The binder, an antibody Fv, covers a largely helical face of a primase-like DNA-binding domain-containing protein from Staphylococcus. Exposed hydrophobic side chains mingle there with polar and acidic ones, and loops border the helices. Every structure and outcome here comes from prediction, with nothing measured at the bench.

Target: INMDFKKFIIPQVSAKMLEEYKQDNDPVYDFKVVEFDTWNVDKVSQAIVYYRYKLFCENSGYRPLSERKFYKTFEQHLSKKWRKDRARYYSVSDLQNKVGYFEPTLLPNGEPRQSYIKVV

Starting design: VH: QVQLVQSGGGVVQPGRSLKLSCLASGYSLDNSFMNWVKQRPGRGLEWIGRIIFVNGKIHYNQDFKDRFTISRDKSKNTLYLQMNSLRPEDTAVYYCARQIPPDRLDWGQGTLVTVSS VL: DIQMTQSPSTLSASVGDRVTITCKASENVLKLLSWYQQKPGKAPKLLIYGASNLHTGVPSRFSGSGSGTDFTLTISSLQPDDFATYYCGQFYGTKTTFGQGTKVEVK

The two are predicted to dock like this:
């Protein structure tokens, strides 16, 4: 998504102003910019992304979308660098160190979880 | 080499105003919450408020919101604190701090403000 | 607003001592609590985030524990570099509050 921002910051000031206006009205996009885009991960479970989104909303004073509506909206912002597939996770602490706190029961050891996976 | 560089402090008389600046170099603040924190000499840390840098939404400590205004300029990658009607108890070091949500703060060097007659 | 109370306010210790500092929140803050170290004339420095996660570059003698309202910072074997003031900070919701600080000084 940073590619999309850089595309909009070509020397047309009005295009940059419009993008900033859209950001001010889209808490899901704001979450992506502030948290998701900063995570140094190759994969992350959808449930964990939603959990972090809800904490972001709590910290920011937004009412969160339902889980289903969040995934639909969030995925509209994802670049082609990410695909959806199932993935397995073996360390809650390793992922928490990269994305922040989430309830450990959301990431059962070794069980396949619907995930966003960075395209190599 | 990622740094928050603060400026704008100094000595002022009671009732006057000051505007503090906090410039980020080495990274964009767009993916950060930005905070101002006050520390009086020999005292603890007192949170002033926070701005979500990408969209400008602000939350204040109620003790400060009547006289202090947080703002930012995205094009200059800079955070501001406007302090009005300054009082002697406002004498303090003021820190800007970059927040990687939810709870990781990376602090600037601090700016001393002295309010005295 | 959520109040954070640190204990003790001042602690005298010798190199090699196990040091324990506590922080109590007036409301449940989950694990949204971090610990900072500050030396005179310097900005605070992050030690622990998420109640128990060691920040990059922080020595392993530092550890944090707790959730909800009761939190602890432990220095397993105090070193000369650890004489400083320590603060907890909570980040639940839209506002942040800090504890009043704990000064760890030479016995």
């Amino acid at each position: 998504i940073n590619m999309d921002f850089k595309k909009f910051i070509i020397p047309q000031v009005s295009a940059k102003m419009l993008e900033e206006y859209k950001q001010d009205n889209d808490p899901v996009y704001d979450f992506k910019v502030v948290e998701f885009d900063t995570w140094n991960v190759d994969k992350v479970s959808q449930a964990i992304v939603y959990y972090r989104y809800k904490l972001f909303c709590e910290n920011s004073g937004y009412r969160p979308l339902s889980e289903r509506k969040f995934y639909k909206t969030f995925e509209q912002h994802l670049s082609k660098k990410w695909r959806k597939d199932r993935a397995r996770y073996y360390s809650v602490s390793d992922l928490q160190n990269k994305v922040g706190y989430f309830e450990p029961t959301l990431l059962p050891n070794g069980e396949p979880r619907q995930s966003y996976i960075k395209v190599v | 080499q990622v740094q928050l560089v603060q400026s704008g402090g100094g000595v002022v008389q009671p009732g006057r105003s000051l505007k503090l600046s906090c410039l980020a170099s080495g990274y964009s603040l767009d993916n950060s919450f930005m905070n101002w924190v006050k520390q009086r000499p020999g005292r603890g840390l007192e949170w002033i408020g926070r701005i979500i840098f990408v969209n400008g939404k602000i939350h204040y400590n109620q003790d400060f919101k009547d006289r202090f205004t947080i703002s930012r300029d995205k094009s200059k990658n800079t955070l501001y604190l406007q302090m009005n009607s300054l009082r002697p108890e406002d004498t303090a070091v003021y820190y800007c701090a970059r927040q990687i949500p939810p709870d990781r703060l990376d602090w600037g060097q601090g700016t001393l403000v002295t309010v005295s007659s | 607003d959520i109040q954070m109370t640190q204990s003790p306010s001042t602690l005298s210790a010798s190199v090699g001592d196990r040091v324990t500092i506590t922080c109590k929140a007036s409301e449940n803050v989950l694990k949204l609590l971090s610990w900072y170290q500050q030396k005179p004339g310097k900005a605070p420095k992050l030690l622990i985030y998420g109640a128990s996660n060691l920040h990059t570059g922080v020595p392993s003698r530092f550890s944090g524990s707790g959730s909800g309202t009761d939190f602890t910072l432990t220095i397993s074997s105090l070193q000369p570099d650890d004489f400083a003031t320590y603060y907890c900070g909570q980040f639940y919701g839209t506002k942040t509050t800090f504890g009043q600080g704990t000064k760890v000084e030479v016995k």

Binder residues carry H: or L: for the heavy or light chain, and unprefixed residues belong to the target. Numbering runs sequentially along each chain. Initially, CDR-H1 lies against Val34, Thr38 and Phe56, CDR-H2 spans Asp30 and the stretch from Ser60 to Tyr62, and CDR-L3 meets Glu58 and Asn59. Each trial is compared with the incumbent, the best design so far.

The first trial, H:Asn55Tyr in CDR-H2, scores far below the starting design. The asparagine hydrogen-bonds to both Asp30 and Tyr62, whereas the tyrosine variant cannot be placed reliably on the target. A long aromatic side chain probably cannot reproduce the compact amide's bridge.

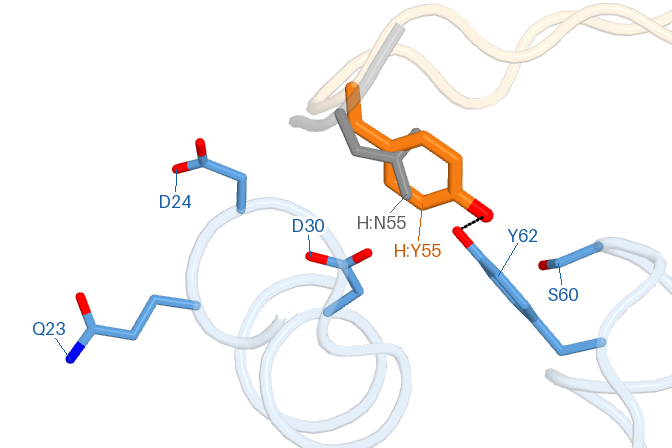
H:Asn55Tyr near Asp30 and Tyr62, with the old side chain gray, the new one orange and target residues blue. Here and below, any dashes link polar atoms that lie close in one sampled model; the text follows the consensus of the predictions, so the two can differ.

H:Asn55Val/L:Leu32Val also falls far below the incumbent, with no dependable pose. Valine cannot make the asparagine's side-chain hydrogen bonds, and in CDR-L1 it shortens a residue that rests on Leu55. Either change could contribute.

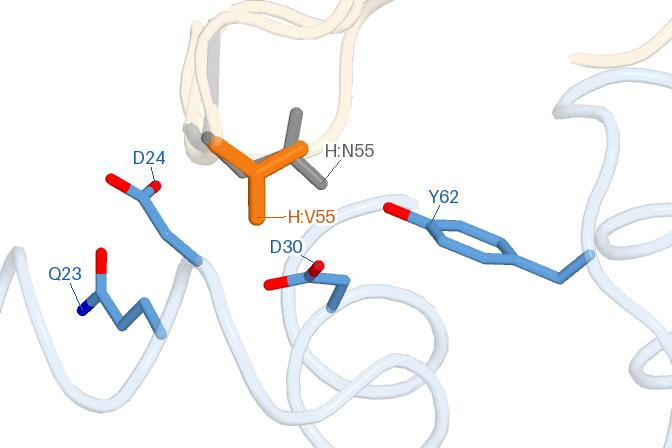
H:Asn55Val, laid onto the earlier pose, near Asp30 and Tyr62.

With L:Gly93Asp/L:Thr94Phe in CDR-L3, the design scores far below the incumbent and its placement is uncertain. The glycine's backbone had bonded to Asn59, while the threonine only grazed Glu58 through Gly61. Added bulk, or an acid near Glu58, may disturb this close approach.

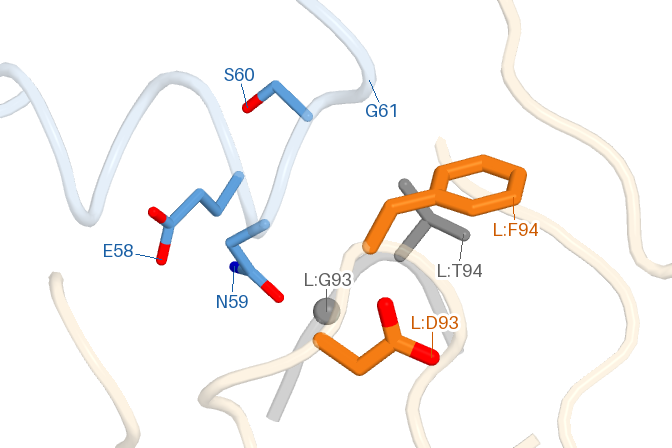
L:Gly93Asp/L:Thr94Phe beside Glu58, Asn59, Ser60 and Gly61.

H:Asn55Thr scores far below the incumbent, and no convincing complex emerges. Polarity alone seems insufficient here: threonine's short, branched side chain presumably lacks the reach and geometry to link Asp30 with Tyr62.

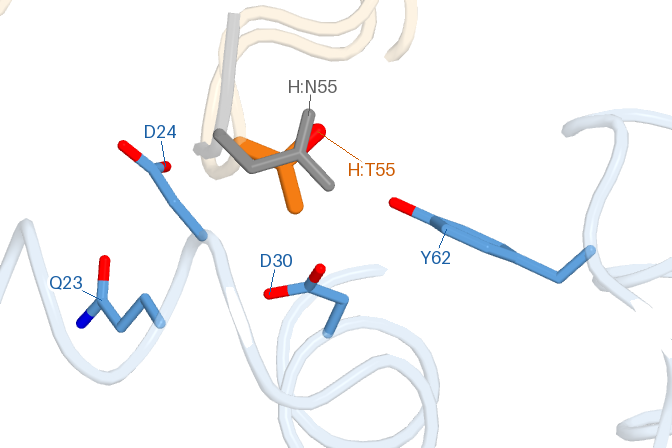
H:Asn55Thr, laid onto the earlier pose, near Asp30 and Tyr62.

L:Thr94Leu comes in below the incumbent. Leucine settles against Ser60, which threonine only brushed, so the contacts do not explain the decline. This polar edge may be a poor place for a hydrophobic group.

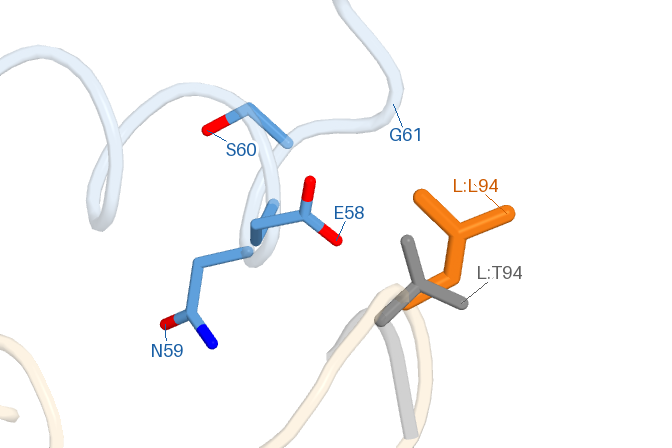
L:Thr94Leu alongside Glu58 through Gly61.

H:Pro102Trp/L:Tyr49Asp scores above the incumbent and replaces it. In CDR-H3, the proline had skimmed Arg52 and Asn59, and tryptophan now lies against Leu55. The framework tyrosine had hardly reached Asn97, and the aspartate makes no lasting target contact. Elsewhere, H:Asn31 gains a hydrogen bond to the Val33 backbone and H:Pro101 loses its packing on Val34. Covering Leu55 is a plausible benefit, but the two substitutions are not tested separately.

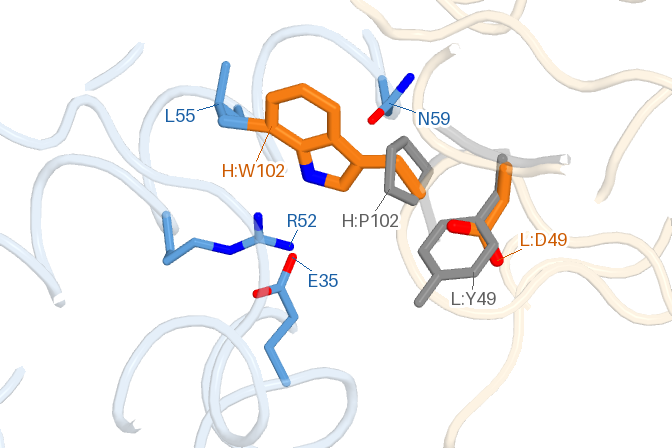
H:Pro102Trp/L:Tyr49Asp with Arg52, Leu55 and Asn59, the old binder laid onto the new pose.

Next, H:Asp30Glu/L:Gly93His scores below the new incumbent. The CDR-H1 acid stays peripheral, near Val33, and histidine keeps the backbone bond to Asn59. H:His59 gains a bond to the Ser60 backbone and the light chain gains packing on Leu55, but H:Ile52 loses its packing on Ser60, and H:Val54 and H:Asn55 lose theirs on Asp30. That loosening of CDR-H2 may outweigh the gains.

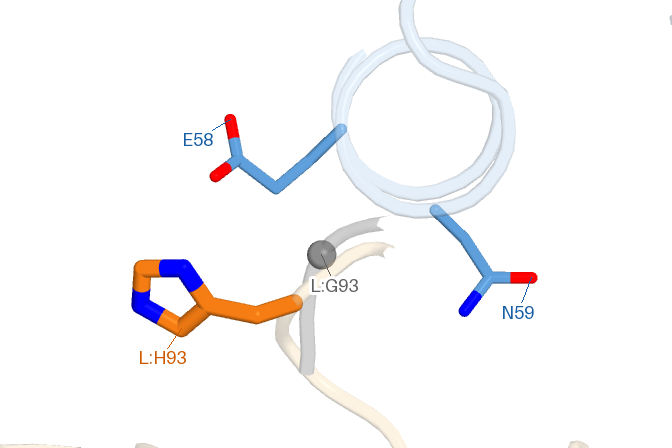
L:Gly93His next to Glu58 and Asn59.

L:Tyr92Trp scores about level with the incumbent, which stays. Tryptophan still rests on Glu58 but lacks tyrosine's hydrogen bond to it, suggesting that the aromatic surface matters more than the hydroxyl.

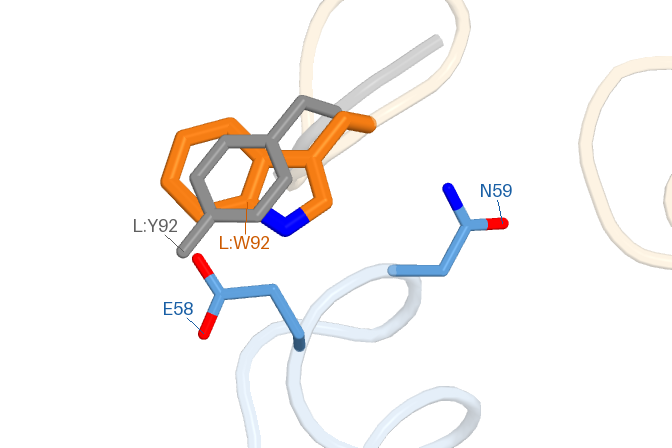
L:Tyr92Trp with Glu58 and Asn59.

The pair H:Asp30Ser/H:Asn55Ser lands below the incumbent. H:Ser30 remains marginal beside Val33 and Val34, while H:Ser55 appears too short to keep the hydrogen bonds to Asp30 and Tyr62. H:Asn31 and H:Val54 also lose their hold on Val33. The missing amide fits the earlier trials, although this one does not isolate it.

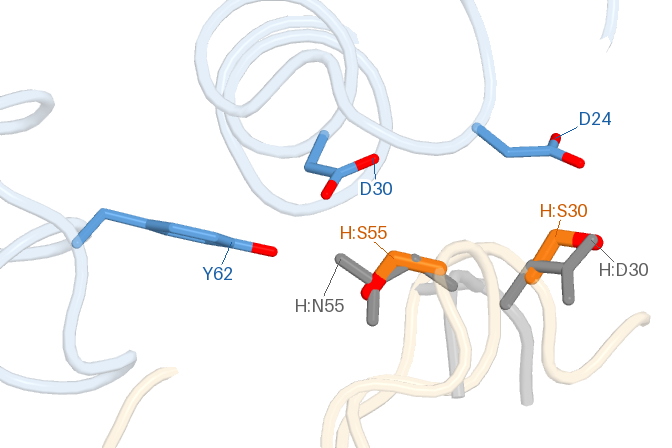
H:Asp30Ser/H:Asn55Ser, with target residues Asp24, Asp30 and Tyr62.

On its own, L:Gly93His scores far below the incumbent. This time the backbone bond to Asn59 goes, as does the packing of H:Phe33 on Asn59, H:Ile52 on Ser60 and H:Val54 on Asp30, though H:His59 and L:Leu32 gain contacts. A side chain here seems to shift the fit of both chains. Why the earlier pairing with H:Asp30Glu costs less is unclear.

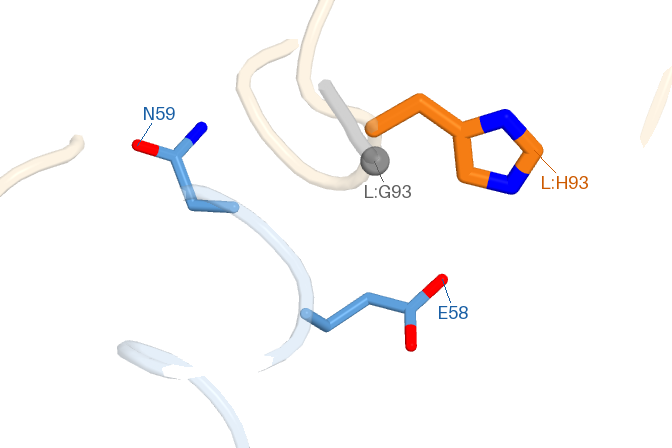
L:Gly93His beside Glu58 and Asn59.

L:Tyr92Asp/L:Gly93Ala drops far below the incumbent and leaves the pose unresolved. It replaces the ring on Glu58 with a potentially repelling acid, and adds a methyl where the backbone meets Asn59. Their separate costs are unknown.

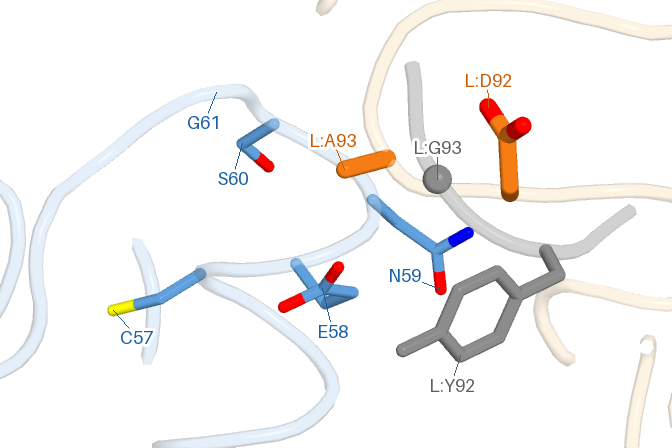
L:Tyr92Asp/L:Gly93Ala, laid onto the earlier pose, near Glu58 and Asn59.

H:Trp102Leu scores above the incumbent and is carried forward. Leucine keeps the contact with Leu55 and also packs against Asn59. H:Gln99 gains a hydrogen bond to Asn59 and L:Leu32 regains its packing on Leu55, while L:Tyr92 gives up its bond to Glu58. The smaller hydrophobic side chain probably lets neighbouring residues close around this helix.

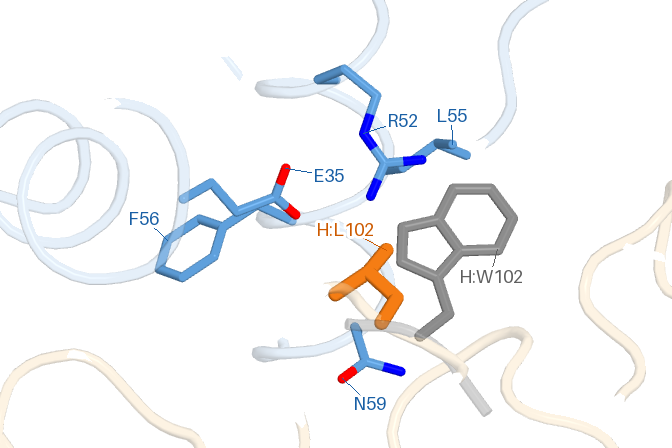
H:Trp102Leu among Arg52, Leu55, Phe56 and Asn59.

For H:Val54Asn in CDR-H2, the result is below the incumbent. Valine packs against Asp30 and Val33, and asparagine keeps only Val33. H:Asn31 and H:His59 gain contacts, but H:Phe33, H:Ile52 and H:Asn55 each lose one. The compact nonpolar side chain seems to help seat the whole loop.

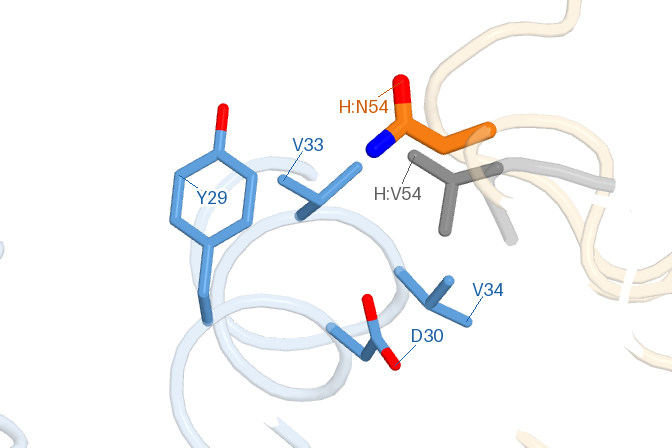
H:Val54Asn by Asp30, Val33 and Val34.

L:Tyr92Glu scores below the incumbent. Where the ring lay against Glu58, a carboxylate now sits close to another carboxylate. Repulsion and lost packing are the likely costs, consistent with the tolerance of tryptophan and the fate of the aspartate-containing pair.

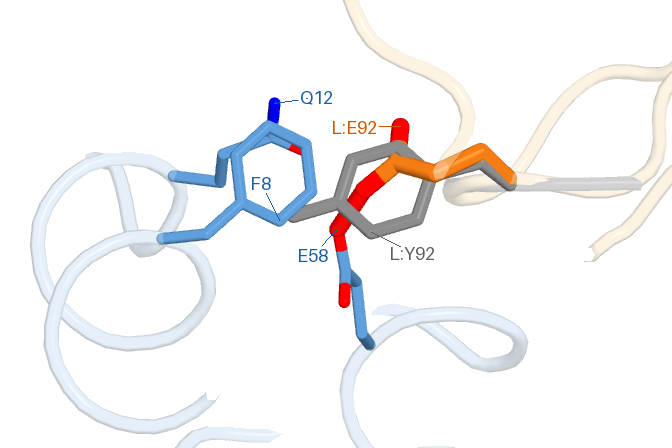
L:Tyr92Glu with Glu58, Phe8 and Gln12, the old binder laid onto the new pose.

H:Lys57Met in CDR-H2 scores much the same as the incumbent and is not kept. Methionine preserves the packing on Tyr62 but loses lysine's hydrogen bonds to the Ser60 and Gly61 backbone. Those bonds may add little beyond what the long aliphatic chain provides.

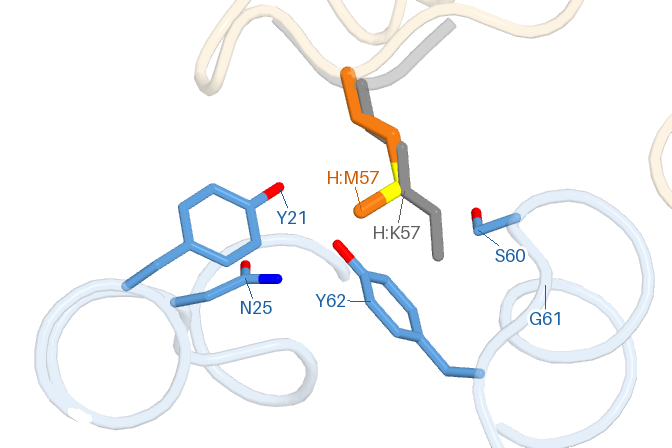
H:Lys57Met near Ser60, Gly61 and Tyr62.

H:Pro101His in CDR-H3 scores above the incumbent and takes its place. Proline only skirted Arg52, Val99 and Gly100. Histidine packs against Trp39, Val99 and Gly100, bonds through its own backbone to Arg52, and hydrogen-bonds to the Lys98 backbone. H:Arg104 also gains a bond to the Gln96 backbone. A ring that both packs and hydrogen-bonds seems well suited to this mixed patch, and removing proline may free the loop to reach it.

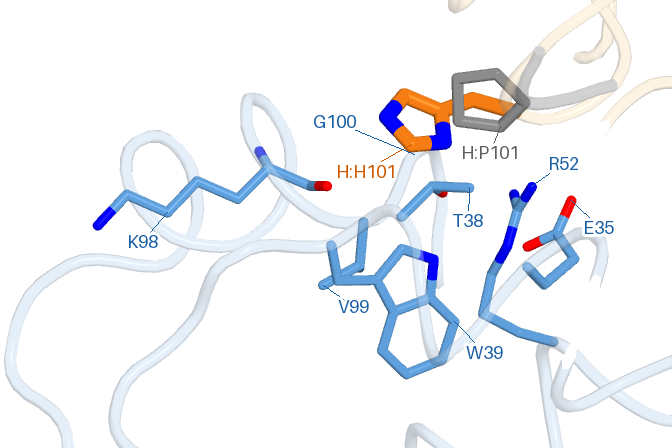
H:Pro101His among Trp39, Arg52, Lys98, Val99 and Gly100.

This last incumbent is the best design of the run. It carries H:Pro101His/H:Pro102Leu/L:Tyr49Asp relative to the start, scores far above it, and has a confidently predicted interface.

Final design: VH: QVQLVQSGGGVVQPGRSLKLSCLASGYSLDNSFMNWVKQRPGRGLEWIGRIIFVNGKIHYNQDFKDRFTISRDKSKNTLYLQMNSLRPEDTAVYYCARQIHLDRLDWGQGTLVTVSS VL: DIQMTQSPSTLSASVGDRVTITCKASENVLKLLSWYQQKPGKAPKLLIDGASNLHTGVPSRFSGSGSGTDFTLTISSLQPDDFATYYCGQFYGTKTTFGQGTKVEVK

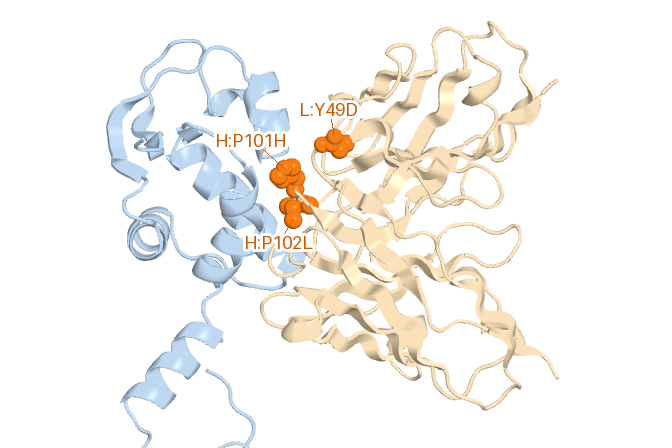
The final complex, with the target pale blue, the binder pale orange and side chains that differ from the start as orange spheres.

For this target, the predictions favor a binder that encloses Leu55 and Asn59. H:Phe33 and a medium-sized hydrophobic residue at H:102 pack against Asn59, while H:Arg50, H:Gln99 and the backbones of L:Phe91 and L:Gly93 hydrogen-bond to it. H:Leu102 and L:Leu32 cover Leu55, and histidine at H:101 extends the interface toward Trp39 and Val99. In CDR-H2, the preference is for asparagine at H:55 to bridge Asp30 and Tyr62, valine at H:54, and a long side chain at H:57, charged or not. CDR-L3 does best with an aromatic at L:92, glycine at L:93 and threonine at L:94. The changes to avoid are replacing H:Asn55, putting an acid beside Glu58 and adding bulk at L:93 or L:94. L:Asp49 is retained, but its own contribution remains unknown.